Designing a minibinder against a Thiocapsa STAS domain

The target is a STAS domain-containing protein from Thiocapsa: MFASRQILNLELEEVDELAIIRLPDSQLTRLERDGFKTEMINIIGRGYRFFILDLSAVRFIDISALGAILSLLNTIGPNGRMVVCGLNHLLEDVFRLTNLNRVIEIQPDLAHARQALQAD

The starting binder has 89 residues: SDDFDDDIFEAFEELIEQIISNGDGLEEGLDVLKGFKKYAKIYKKYFKEELEEDPDDEEARENLEDAIEDIKLLRRMIDEYEELEEEEQ

Modelled complex:
């Protein structure tokens, strides 16, 4: 029996208090969720204040993975900030339809996400 | 069901309660759940079509099975919140 968790290879770039995390996989689903959440909690524990989650390679996110992203907002807390960027057109519509765009900051791409965090 | 499904249910329940607390009300919370159910049906169809093209695609099969379970979970949550809405009338 193989392990129930999948190993997820996050790409991390660090700039001062900013962590930029890129998911290279095309899917973020229940299969990848626990690995993703574990790695993100580890990164959050390193003391960054600002996080960019770059989902530009991702084509699909299921509801369990969306729940994991929401829980990471709570883990970051009120003194931190997370921006999601790079959503394809379908996923942008999903975030709008589900009202997740009201609780998760979304920018079109990495460049806009960097600018949004600099405007602080 | 397993503990992860229960944890996801609790996370969505917390999100819905936060929306209601901000003055949007129970109807807005139901709209969020219904939106998630619409999305789950979209990716169910996607993976079903991938399996029709490649019946040996085990990842697509697992994603399809998970989509079916997600829809069942969301249906149960919607039913529960609709009962609360009816009692307020």
């Amino acid at each position: 029996m193989f392990a129930s968790r999948q190993i997820l290879n996050l790409e991390l770039e660090e700039v001062d208090e900013l962590a930029i995390i890129r998911l290279p996989d095309s899917q973020l689903t229940r299969l990848e969720r626990d690995g993703f959440k574990t790695e993100m909690i580890n990164i959050i524990g390193r003391g960054y204040r600002f996080f960019i989650l770059d989902l530009s390679a991702v084509r699909f996110i299921d509801i369990s993975a969306l729940g994991a992203i929401l829980s990471l907002l709570n883990t970051i807390g009120p003194n931190g900030r997370m921006v999601v960027c790079g959503l394809n057109h379908l996923l942008e519509d999903v975030f709008r339809l589900t009202n997740l765009n009201r609780v998760i900051e979304i920018q079109p791409d990495l460049a806009h996400a960097r600018q949004a965090l600099q405007a602080d | 069901s397993d503990d992860f499904d229960d944890d996801i249910f609790e996370a969505f329940e917390e999100l819905i309660e936060q929306i209601i607390s901000n003055g949007d009300g129970l109807e807005e919370g139901l709209d969020v759940l219904k939106g998630f159910k619409k999305y789950a049906k979209i990716y169910k169809k996607y993976f079903k079509e991938e399996l029709e093209e490649d019946p040996d695609d085990e990842e697509a099969r697992e994603n399809l099975e998970d989509a079916i379970e997600d829809i069942k979970l969301l249906r149960r949550m919607i039913d529960e919140y609709e009962e609360l809405e009816e009692e307020e009338q």

The target's site combines hydrophobic helical residues (I63, L66, L70, L97, L100, V103), loop residues such as F60 and N99, and the basic R30, R33, K37 and R102. All structures and binding effects here are computed, not measured. Each round mutates the baseline, the best design so far. Mutated residues belong to the binder, and their partners to the target.

We begin with F4E, at a loop phenylalanine resting against R33. Predicted binding is unaffected, so the baseline stays. The glutamate pairs with R33 and touches R30, but nearby D34 may offset that attraction.

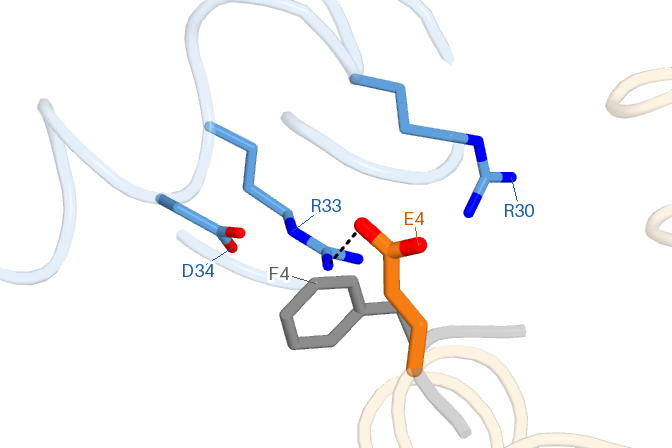
F4E near target R30, R33 and D34, with the old side chain gray, the new one orange and target residues blue. These views use one predicted model apiece and draw its polar contacts as dashes; the discussion ignores those that don't recur across predictions.

V32S replaces a helix 2 valine that grazes T98 and N99. The variant is predicted to be much the stronger binder and becomes the baseline. Serine packs against N99 and hydrogen-bonds to the T98 backbone, suggesting that a small hydroxyl-bearing residue suits this spot.

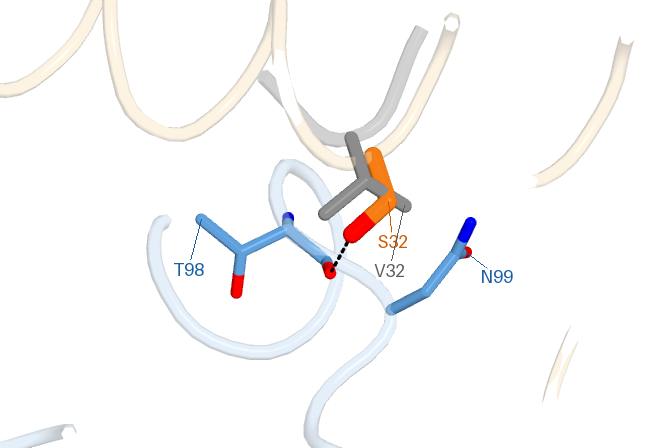
V32S beside target T98 and N99.

F36D and Y43E alter helix 2, where F36 contacts I63, L66, T98 and L100, and Y43 contacts F60, D62 and I63. Together they strongly disfavor predicted binding. No reliable pose emerges, plausibly because charges replace rings against a largely hydrophobic surface.

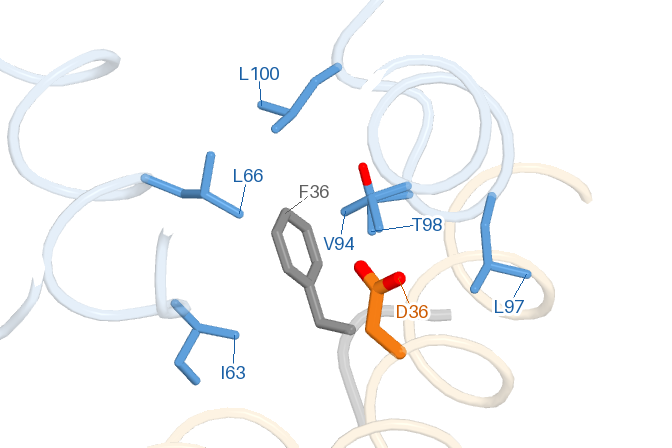
F36D, overlaid on the earlier pose, near target I63, L66, T98 and L100.

Next, L15I changes a helix 1 leucine touching L70 and V103, while S32M replaces the serine bonded to T98. The prediction is a loss in affinity. Isoleucine misses V103, methionine lacks the hydrogen bond, and binder F36 leaves I63. Either mutation could be responsible.

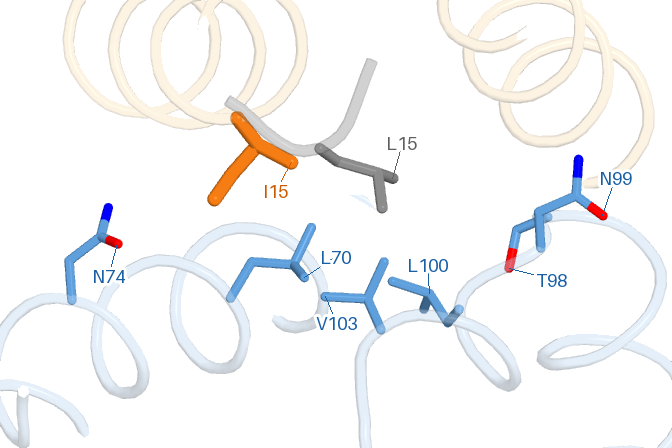
L15I near target L70 and V103.

L74P changes a helix 3 leucine lying against I63. Modelled binding holds steady, and the baseline is retained. Proline often disrupts helices, but here it keeps the contact.

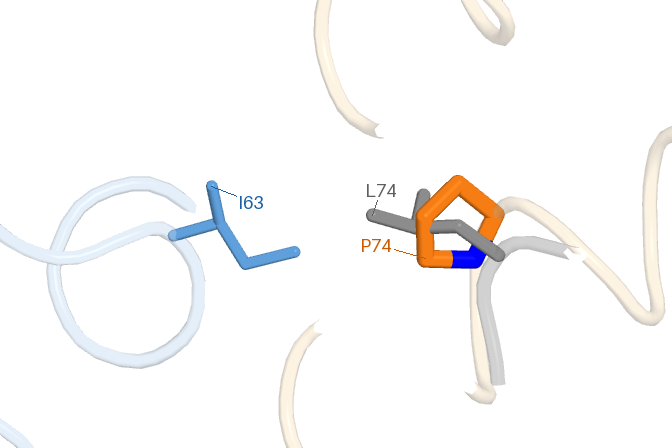
L74P beside target I63.

F12M, G35Q and D70L come together. F12 contacts I63 and L70, G35 skims L97 and T98, and D70 pairs with R30. The variant is predicted to bind far more weakly and has no dependable pose. Crowding at position 35 or lost charge pairing could contribute.

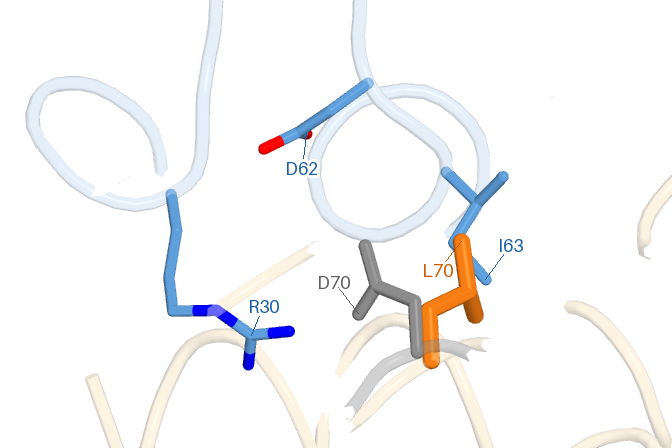
D70L, overlaid on the earlier pose, near target R30, D62 and I63.

Y43I removes the tyrosine that touches F60 and D62 and bonds to the I63 backbone; N63H replaces a helix 3 asparagine brushing Q27 and T29. The pair favors predicted binding and is carried forward. Isoleucine keeps F60 and D62, histidine meets T29, L31 and F60, and binder Y39 and A40 settle against I63. Broader packing may outweigh losing the hydrogen bond and binder D70's salt bridge.

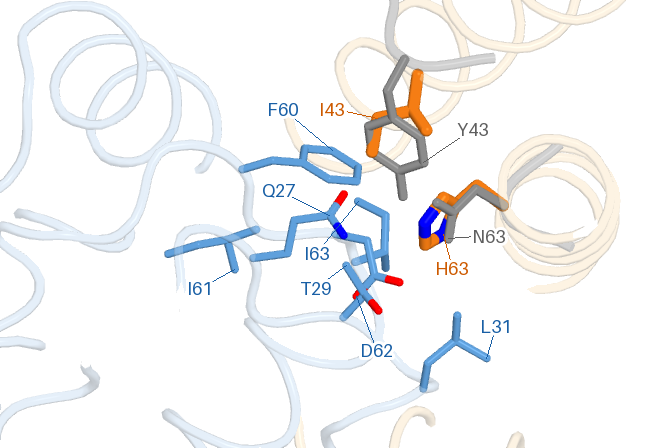
Y43I and N63H near target T29, L31, F60 and D62.

In I8L, I19L and A40G, I8 starts against S64, I19 has no lasting partner, and A40 touches I63. The prediction is a gain in affinity, and all three join the baseline. L8 reaches I63, L19 reaches R102 and V103, and G40 barely meets I63. Binder D5 and D70 gain salt bridges to R30, while binder E62 loses one. The leucines' shape may fit better, though no mutation is tested alone.

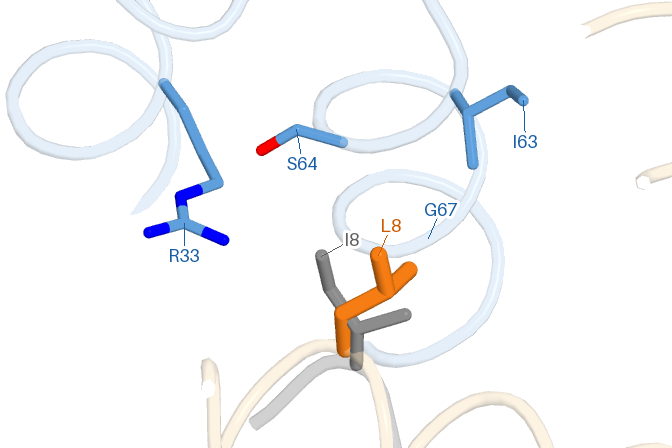
I8L near target I63 and S64.

D7L, G35S and D66E replace the aspartates paired with K37 and R30, respectively, and the glycine beside L97. Predicted binding suffers greatly. S35 bonds to the L97 backbone and E66 keeps R30, but the K37 salt bridge disappears, as does binder D5's bridge to R33. Those losses may outweigh the new bond.

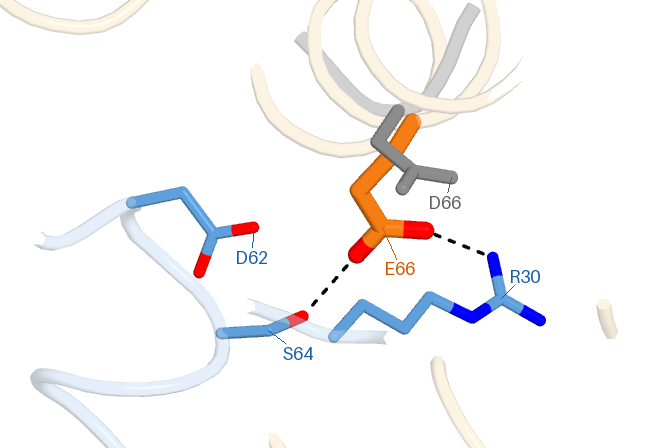
D66E near target R30, D62 and S64.

F12W enlarges a helix 1 ring that now only grazes I63. The variant is the weaker binder in the model. Tryptophan packs against I63, but binder D5 and D70 lose bridges to R33 and R30. Its bulk may nudge the interface out of alignment.

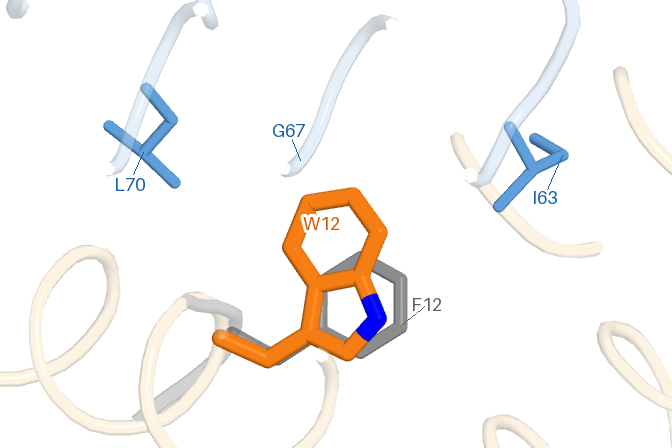
F12W near target I63, G67 and L70.

D66F replaces a helix 3 aspartate paired with R30 but close to the target's acidic D62. It is predicted to be binding-neutral and is not kept. The ring packs against R30 and L31, and binder E69 takes over pairing with R30 from D66 and D70, which may compensate.

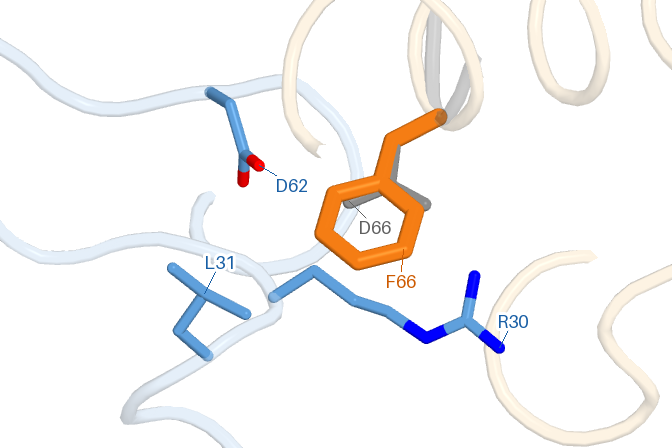
D66F near target R30, L31 and D62.

Consider L19M, S32T and D70F, where L19 touches R102 and V103, S32 bonds to T98, and D70 pairs with R30. The model indicates a large loss in affinity. The pose moves, M19 only brushes V103, T32 bonds to N99 instead, and F70 keeps I63 without the salt bridge. Several anchors change at once, so the cause is unresolved.

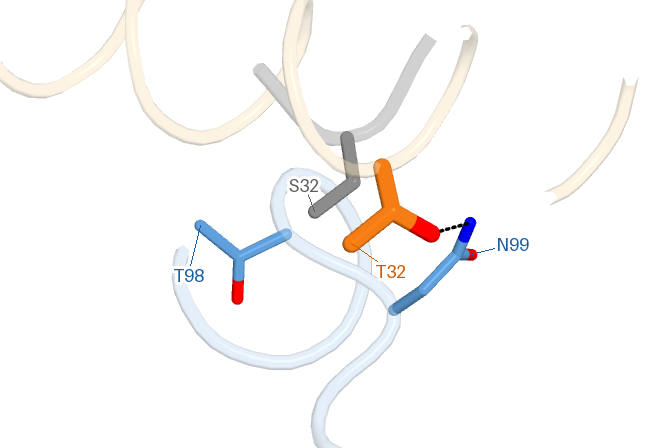
S32T beside target T98 and N99.

D7E, L8W and F12M all lie in helix 1, where D7 pairs with K37, L8 contacts I63, and F12 grazes it. Computed binding suffers. E7 keeps K37 and W8 adds S64, but M12 has no stable partner, and binder D5, E14 and E28 lose contacts. Tryptophan's bulk may again disturb the fit.

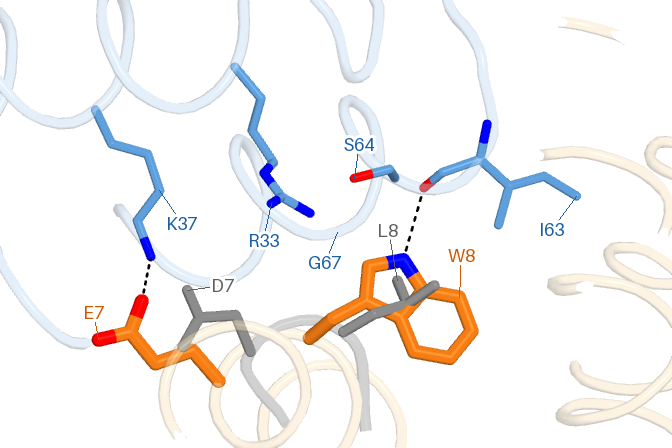
L8W and D7E near target K37, I63 and S64.

D24P, F47Y and E59D change a loop aspartate paired with R102, a ring against F60, and a glutamate bonded to Q27. The variant is predicted to bind more weakly. Y47 keeps F60, but proline cannot form the salt bridge and the shorter D59 misses Q27; either loss could matter.

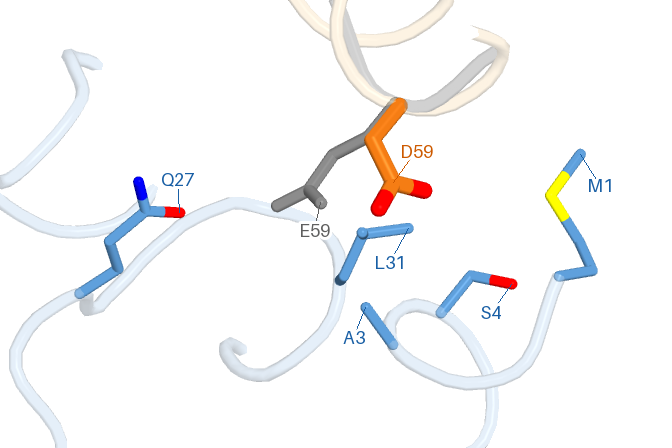
E59D near target A3, Q27 and L31.

A11Q and L15G alter helix 1, where A11 sits against G67 and L15 against L70 and V103. They disfavor modelled binding. Q11 bonds to K37 and adds A68 and S71, but G15 scarcely reaches L70, and binder D7 loses K37. The new contacts probably cannot replace the missing hydrophobic packing.

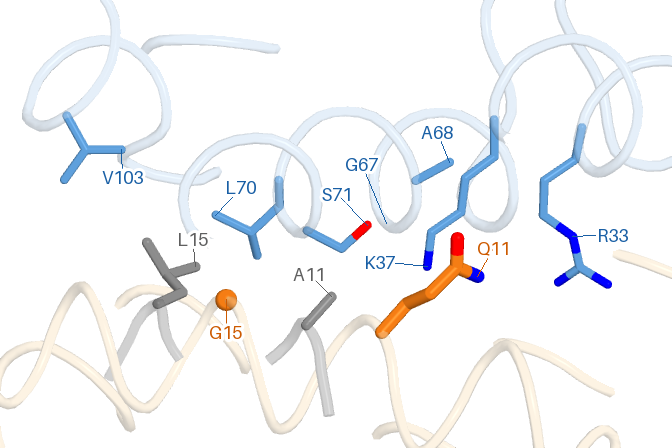
A11Q and L15G near target K37, G67, L70 and V103.

L15N, F36Q and D70M replace the leucine against L70 and V103, the ring against I63, L66, T98 and L100, and a partner of R30. The prediction is a large loss in affinity. No trustworthy pose is found, plausibly because polar amides suit these hydrophobic patches poorly.

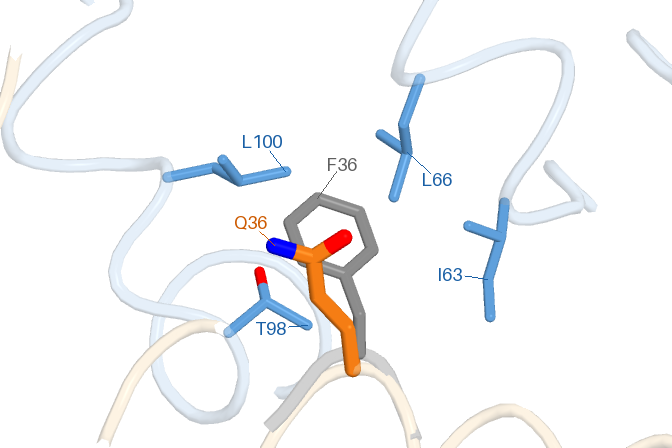
F36Q near target I63, L66, T98 and L100.

The best design carries I8L, I19L, V32S, A40G, Y43I and N63H. It has a confidently modelled interface and is predicted to bind far better than the start: SDDFDDDLFEAFEELIEQLISNGDGLEEGLDSLKGFKKYGKIIKKYFKEELEEDPDDEEAREHLEDAIEDIKLLRRMIDEYEELEEEEQ

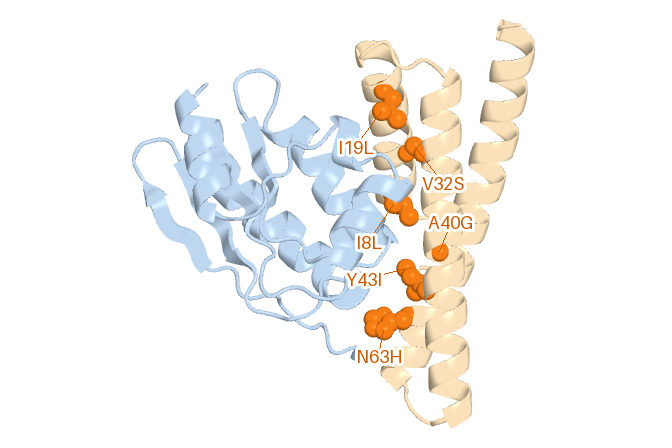
The final complex, target pale blue and binder pale orange, with side chains that differ from the start as orange spheres.

What does this target want? The predictions favor a hydrophobic center, with binder F36 and Y39 against the patch around I63 and L66, L15 and L19 along L70 and V103, L8 on I63, and I43 and F47 on F60, with binder H63 nearby against T29. The clearest single preference is serine at binder position 32, bonded to the T98 backbone.

Around that center, the predictions favor acidic binder residues facing the target's basic ones: D5 and D70 toward R30, D7 toward K37, and D24 and E28 toward R102. Binder positions 4, 66 and 74 tolerate the changes tried. The models argue against tryptophan at 12 and, less certainly because the mutations came in groups, against polar residues at 36, replacing L15 or D70, and enlarging S32 or G35.